# Editing a minibinder against a Pseudomonas DUF3077 protein

The target is a DUF3077 domain-containing protein from Pseudomonas: MTTAPCFLDLLIRVDQDFPSEFAPGAHLTDEQTQQLERISNAAAQSVTTLTSGIAAVGEMLAWIGDKEEISGDALVSLGWLLNHLGETTCRLHDEARHAEYKLKTLPRSAPQNTTSPVRGAEVSQ

The starting design is a 67-residue minibinder: NKMSSKEISEQLAKMAIAIKARILAYIAEQNGDEIKADEFRDILEQLENGEISPLEAARRIREVLKQ

Computed backbone of the complex, before any changes:
């Protein structure tokens, strides 16, 4: 929920690109289901990779920085990189969780009866 | 007054390991594992307060993950 443009605006937004789980009559098509599964899996894999990579860089900095002088330019670049990767990782985790929630919550076919209450969670298969 | 290369490297290492601890605490919380979430948050606090080094924090994070 930022008002300024940023890199994260380039990433898919599950809450905007797929049906709201709170909208009456909403359901997932087969294509949408496959897309959400791909998004969830890809984002989760990326979170694991990014989290491990961030920590590896941190451990290398702790070892190398104690023993070698690293250039100021390299350190500034690393600072920006780590901040960027951390923010991206958190966003990807949120997207993966939201994709999983939609997969769990939304039915695969449209409800057949318009009189159904929209308040209750619909049990989906 | 300017931080040395060694001091900046230490701060970046601290930042990187803190990011991992924060992300893992967030994931554990979302999964309902409050014990792991608390353990990661404790590591994060001790790291940020300077009570443990980035390498020690990384080691303790690996121990929590083995549980």
């Amino acid at each position: 929920m930022t008002t300024a443009p940023c890199f994260l605006d380039l990433l898919i937004r599950v809450d905007q690109d797929f049906p709201s789980e709170f909208a009456p009559g909403a359901h997932l098509t087969d294509e949408q289901t496959q897309q959400l599964e791909r998004i969830s899996n890809a984002a989760a894999q990326s979170v694991t990779t990014l989290t491990s990579g961030i920590a590896a860089v941190g451990e290398m900095l702790a070892w190398i920085g104690d023993k070698e002088e690293i250039s100021g330019d390299a350190l500034v670049s690393l600072g920006w990189l780590l901040n960027h990767l951390g923010e991206t990782t958190c966003r990807l985790h949120d997207e993966a969780r939201h994709a999983e929630y939609k997969l769990k919550t939304l039915p695969r076919s449209a409800p057949q009866n318009t009189t159904s209450p929209v308040r209750g969670a619909e049990v989906s298969q | 007054n300017k931080m040395s290369s060694k001091e900046i490297s230490e701060q970046l290492a601290k930042m990187a390991i803190a990011i991992k601890a924060r992300i893992l605490a967030y994931i554990a919380e979302q999964n309902g594992d409050e014990i792991k979430a608390d353990e990661f948050r404790d590591i994060l606090e001790q790291l940020e307060n300077g009570e443990i080094s980035p390498l020690e924090a990384a080691r303790r994070i690996r121990e929590v993950l083995k549980q």

The site is mostly helical. Its middle combines small residues (Ala55, Gly58, Ala62) with larger hydrophobic ones (Ile54, Leu61, Leu82), while Asp66 and Glu69 lie at one end and His93 and Arg97 at the other. The binder lays helix 1 along this surface, and its helix 3 meets the target around Glu59 and Trp63.

All structures and outcomes here are computed, not measured, so read each binding effect as a prediction. The baseline is the best design so far, initially the starting sequence.

## Isoleucine 17 to valine, lysine 20 to asparagine

With these edits installed, the design is predicted to be an inferior binder. Ile17 rests against the target's Ala55 and Gly58, whereas the shorter valine makes no lasting contact. Asn20 keeps the lysine's target neighbours, Thr51 and Ala55, and adds Ile54. Lost packing at 17 may be the cost, but the two effects cannot be separated.

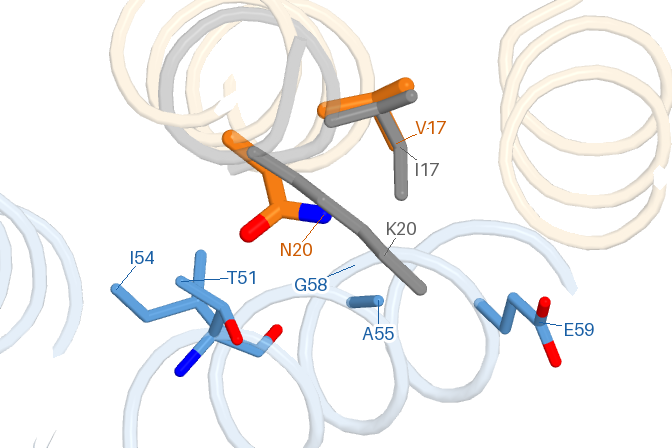
Isoleucine 17 to valine and lysine 20 to asparagine, with old side chains gray, new ones orange, and target residues, including Thr51, Ala55 and Gly58, blue. Only one of the repeated predictions is pictured each time, with dashes for its possible hydrogen bonds; the text follows the consensus of the predictions, so the two can differ.

## Alanine 13 to lysine, lysine 20 to leucine, isoleucine 27 to leucine, leucine 55 to lysine

Far weaker binding is computed for this set, and the binder cannot be placed reliably. In the baseline, Ala13 and Leu55 both touch the target's Ala62, while Lys20 meets its Thr51 and Ala55, and Ile27 its His93. Putting two long, charged lysines around that Ala62 could be disruptive, though any of the four edits may contribute.

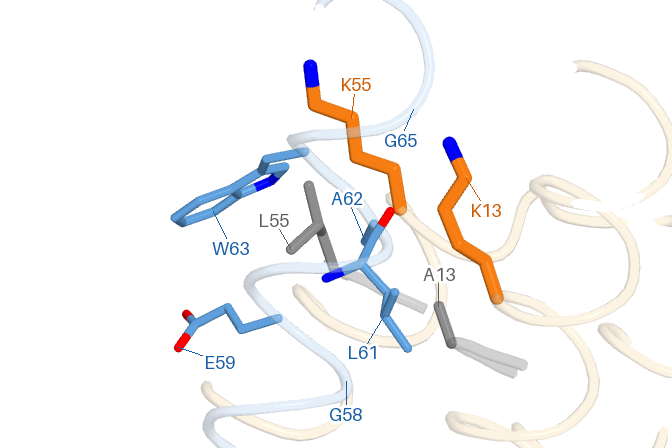
Alanine 13 to lysine and leucine 55 to lysine, with target Leu61, Ala62 and Trp63.

## Isoleucine 17 to leucine

Against the baseline, this edit is predicted to be far worse. Ile17 sits on the target's Ala55 and Gly58, but the leucine design has no dependable bound structure. Leucine is the same size and only branches differently, and the contacts do not explain so large an effect.

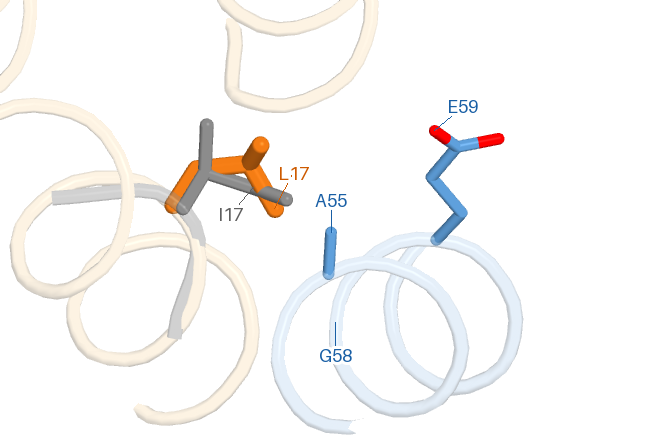
Isoleucine 17 to leucine, with target Ala55, Gly58 and Glu59.

## Alanine 16 to serine, arginine 62 to leucine

The computed outcome for this pair is strongly negative for binding. The baseline's Ala16 lies against target Ile54 and Leu82, and its Arg62 forms a salt bridge with target Glu59. After the edits, the binder's position is uncertain. A hydroxyl in a greasy spot, the missing charge pair, or both could be responsible.

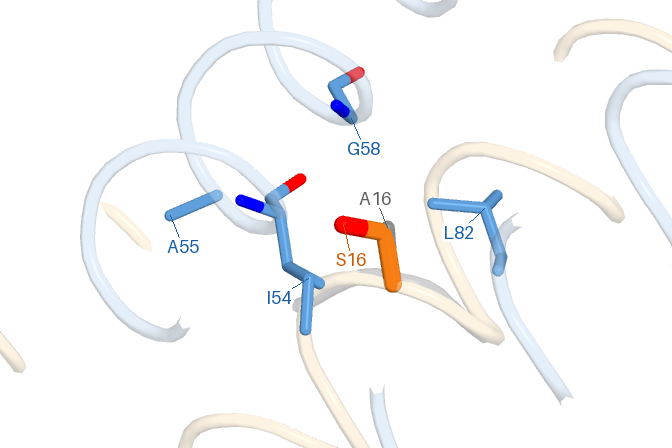
Alanine 16 to serine, overlaid on the baseline's pose, with target Ile54, Gly58 and Leu82.

## Glutamate 10 to glutamine, isoleucine 17 to leucine

In the model, these edits make the binder stickier toward the target, and both are carried forward. Glu10 has no stable partner, whereas Gln10 hydrogen-bonds to the backbone of target Ala62. Leu17 touches target Gly58 but loses Ala55.

Since Leu17 alone fares badly, the glutamine appears to make the difference. Its amide can donate a hydrogen bond to a backbone carbonyl, which a charged glutamate cannot.

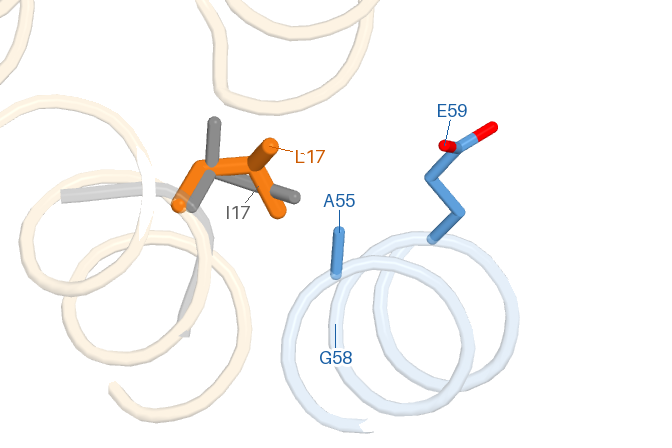
Isoleucine 17 to leucine, beside target Ala55, Gly58 and Glu59.

## Isoleucine 23 to phenylalanine

Once phenylalanine is introduced, the design is predicted to bind more tightly, and it becomes the baseline. Ile23 reaches the target's Thr89 and Cys90. Phe23 keeps both and extends to Val47, Thr51 and His93. The broad ring probably helps by spanning two target helices, outweighing some packing lost at the binder's Ile19 and Lys20.

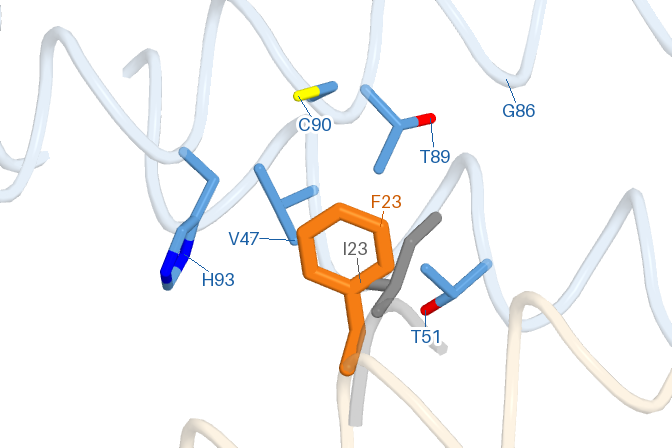
Isoleucine 23 to phenylalanine, with target Val47, Thr51, Thr89, Cys90 and His93.

## Leucine 17 to methionine

With methionine installed, the design is expected to be a poorer binder. In this baseline Leu17 touches target Ala55 and Gly58. Met17 also reaches target Glu59, but the binder's Ala58 loses its own contact with that residue. The longer, more flexible chain may merely trade one contact for another while costing more to hold still.

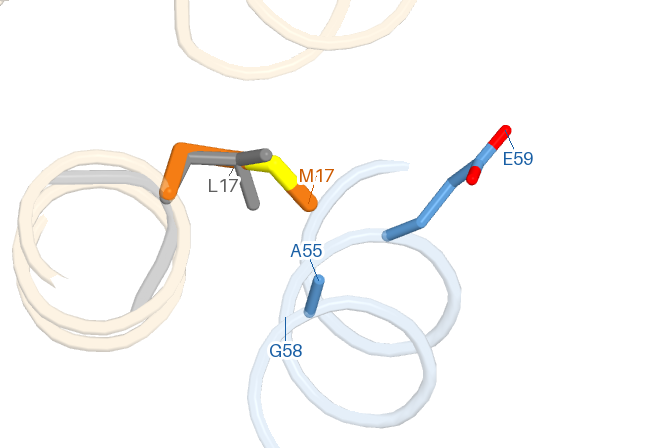
Leucine 17 to methionine, with target Ala55, Gly58 and Glu59.

## Alanine 16 to asparagine

Much weaker binding is computed for this edit. Ala16 nestles against target Ile54 and Leu82, and with asparagine no convincing complex emerges. The likely difficulty is burying a larger, polar group beside side chains that offer it no hydrogen bonds.

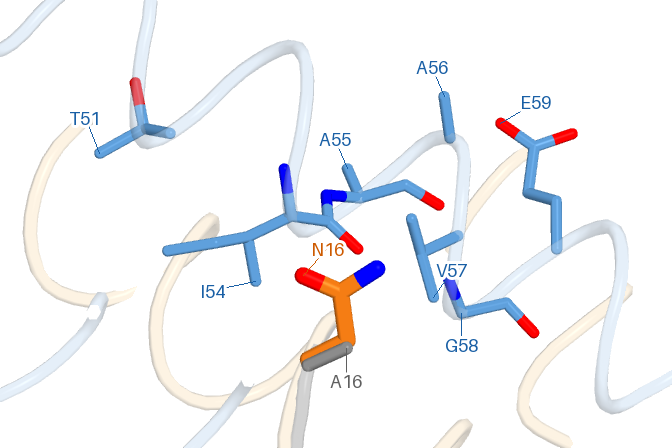
Alanine 16 to asparagine, overlaid on the baseline's pose, with target Ile54, Val57 and Gly58.

## Tyrosine 26 to phenylalanine

Against the baseline, this edit is predicted to be about equivalent, so tyrosine stays. Either ring leans on the target's His93, which suggests that the tyrosine hydroxyl adds little here.

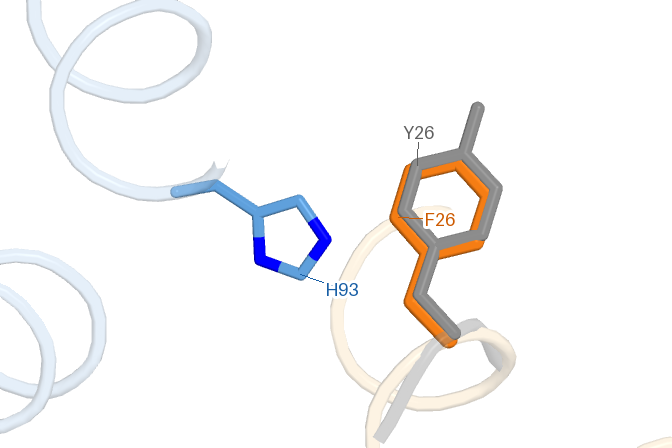
Tyrosine 26 to phenylalanine, with target His93.

## Phenylalanine 23 to leucine

The computed effect of leucine here is strongly negative for binding. Leu23 holds on to target Thr89 and Cys90 but gives up Val47, Thr51 and His93. The binder's Lys20 regains target Thr51, apparently without making up the loss. Leucine has the same limited reach as the original isoleucine, supporting the idea that this spot suits a wide ring.

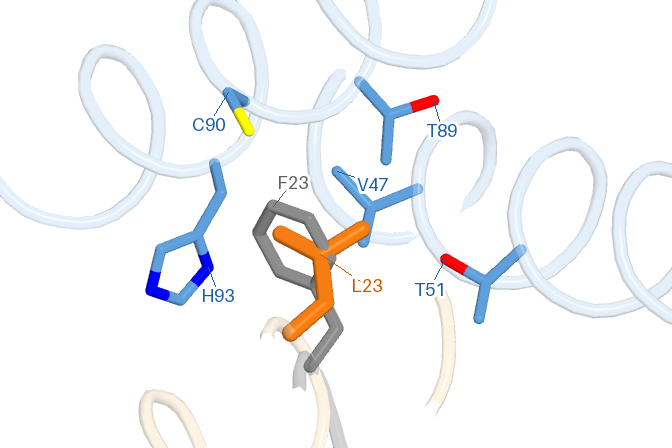
Phenylalanine 23 to leucine, with target Val47, Thr51, Thr89, Cys90 and His93.

## Phenylalanine 23 to leucine, arginine 62 to lysine

As modelled, this pair leaves the binder far less sticky. Leu23 again reaches only target Thr89 and Cys90, while Lys62 preserves the salt bridge to target Glu59. Because the leucine alone is already very costly, the result says little about lysine versus arginine.

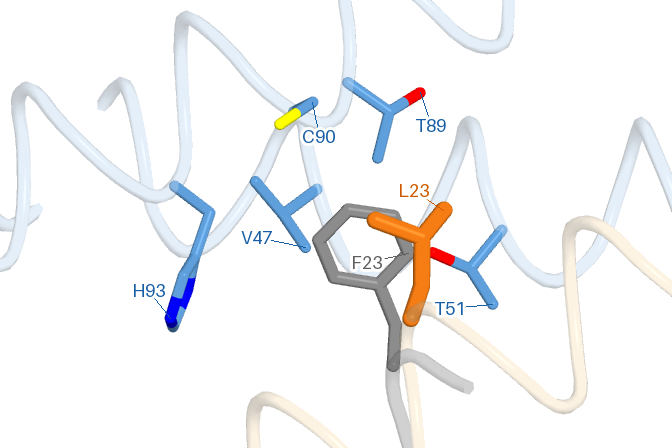
Phenylalanine 23 to leucine, shown among target Val47, Thr51, Thr89, Cys90 and His93.

## Tyrosine 26 to glutamate

Once glutamate is introduced, predicted binding tightens, and the edit joins the baseline. Glu26 lies against target His93 as tyrosine does, and also hydrogen-bonds to it. Given that tyrosine and phenylalanine perform alike, a polar partner for the histidine seems more useful than ring packing alone.

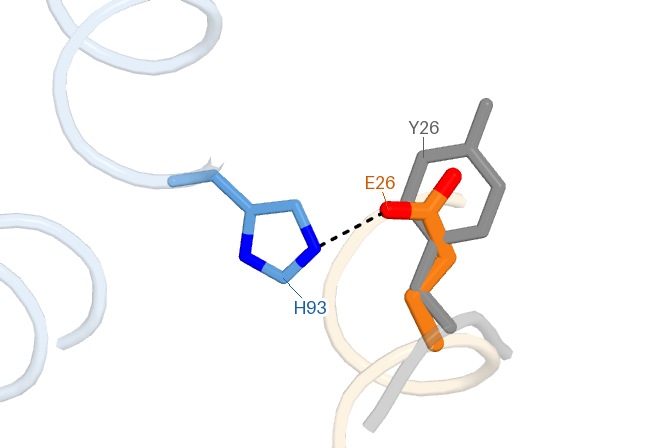
Tyrosine 26 to glutamate, with target His93.

## Isoleucine 8 to glutamine, lysine 20 to alanine, glutamine 30 to histidine, arginine 59 to leucine

With these four installed, the design is predicted to be a superior binder, and all are kept. Gln8 and Ala20 retain their predecessors' contacts with target Leu75 and Ala55, respectively. Binder position 59 has no consistent target contact before or after.

Gln30 only grazes the target's His93 and Arg97, whereas His30 settles against Arg97 and Glu100 and hydrogen-bonds to the latter. That is a plausible source of the gain, but packing also shifts elsewhere along helix 1, and no design isolates any one edit.

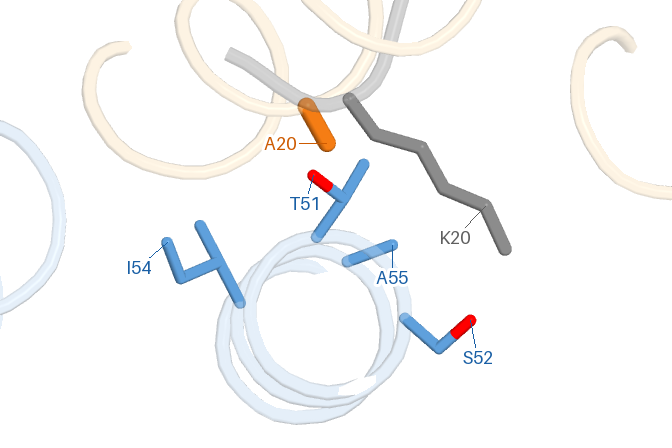
Lysine 20 to alanine, with target Thr51, Ile54 and Ala55.

## Alanine 13 to leucine, isoleucine 19 to valine, phenylalanine 23 to arginine, proline 54 to valine

Far weaker binding is computed for this combination, with no trustworthy bound arrangement. In the baseline, Ala13 meets target Leu61 and Ala62, Ile19 meets target Ile54 and Gly86, and Pro54 just brushes target Ala62. Phe23 spans the target from Thr51 to His93. Replacing that ring with a charge and crowding position 13 are both reasonable suspects, but the cause is unresolved.

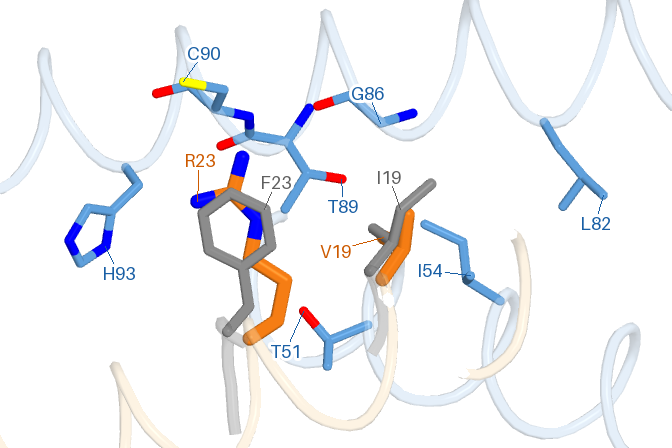
Phenylalanine 23 to arginine and isoleucine 19 to valine, with target Thr51, Ile54, Gly86, Cys90 and His93.

## Alanine 16 to leucine

Against the baseline, this edit is predicted to be worse. Ala16 now touches only target Leu82, and leucine adds Ile54, Val57 and Gly58. Meanwhile the binder's Leu12 changes partners, and its Met15 and Ile19 lose target Asn83 and Gly86, respectively. The extra bulk may disturb how the helix sits, so more contact at one residue need not improve the whole interface.

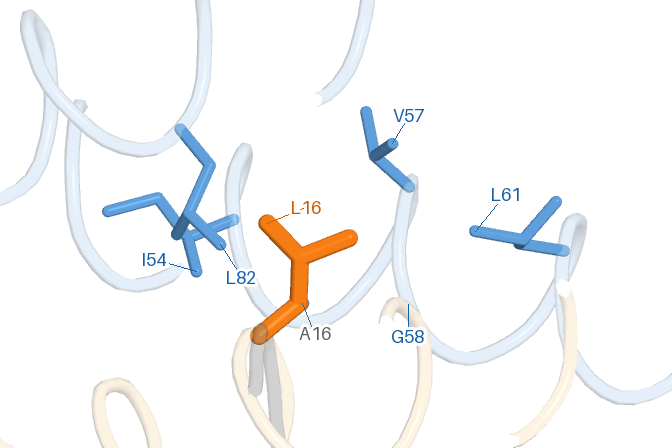
Alanine 16 to leucine, with target Ile54, Val57, Gly58 and Leu82.

## Alanine 16 to glutamate

The computed outcome for glutamate is strongly negative for binding. Alanine fits beside target Leu82, but the edited binder finds no reliable placement. Glutamate probably combines two penalties, excess size and a charge stripped of water in a hydrophobic setting.

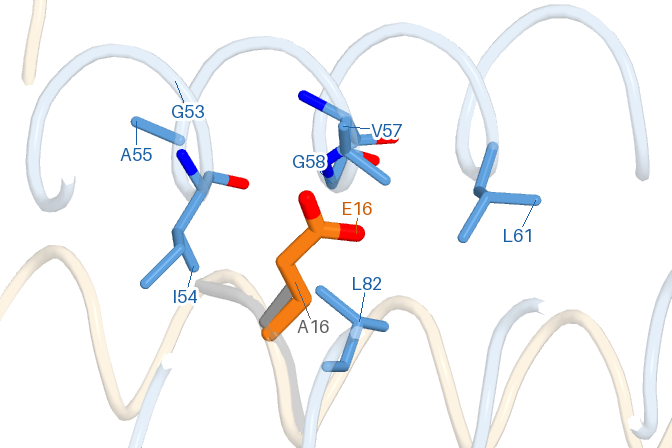
Alanine 16 to glutamate, overlaid on the baseline's pose, with target Ile54, Val57, Leu61 and Leu82.

## The resulting design

The best design carries Gln8, Gln10, Leu17, Ala20, Phe23, Glu26, His30 and Leu59: NKMSSKEQSQQLAKMALAIAARFLAEIAEHNGDEIKADEFRDILEQLENGEISPLEAALRIREVLKQ

It is predicted to bind far better than the starting design, and its interface is modelled with confidence.

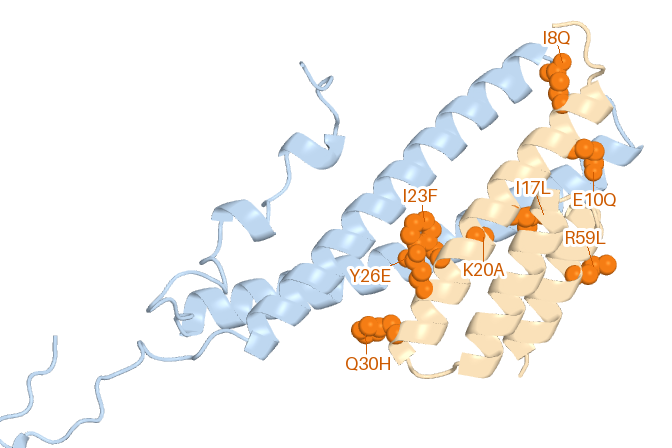
The final complex, with the target pale blue, the binder pale orange, and side chains that differ from the start as orange spheres.

## What this target wants from a binder

The predictions favor a long helix with a closely fitting nonpolar middle. The clearest preferences are a small alanine at binder position 16, facing target Leu82, and a broad phenylalanine at 23, bridging target Thr51 to Thr89, Cys90 and His93. At 17, over target Ala55 and Gly58, leucine is preferred to methionine, but it fares well only in designs that also have Gln10.

Toward the ends of the helix, the favored designs supply hydrogen bonds: Gln10 to the backbone of target Ala62, Glu26 to target His93 and, less certain in its benefit, His30 to target Glu100. They also keep a small Ala13, a hydrophobic Ile19 and Leu55, and a positive Arg62 opposite target Glu59, though none of these is tested alone.

The predictions argue against polar, charged or bulky side chains at 16, and against smaller aliphatic ones at 23. More tentatively, since the evidence comes from combined edits, they discourage enlarging 13, placing a charge at 23 or 55, and removing the charge at 62.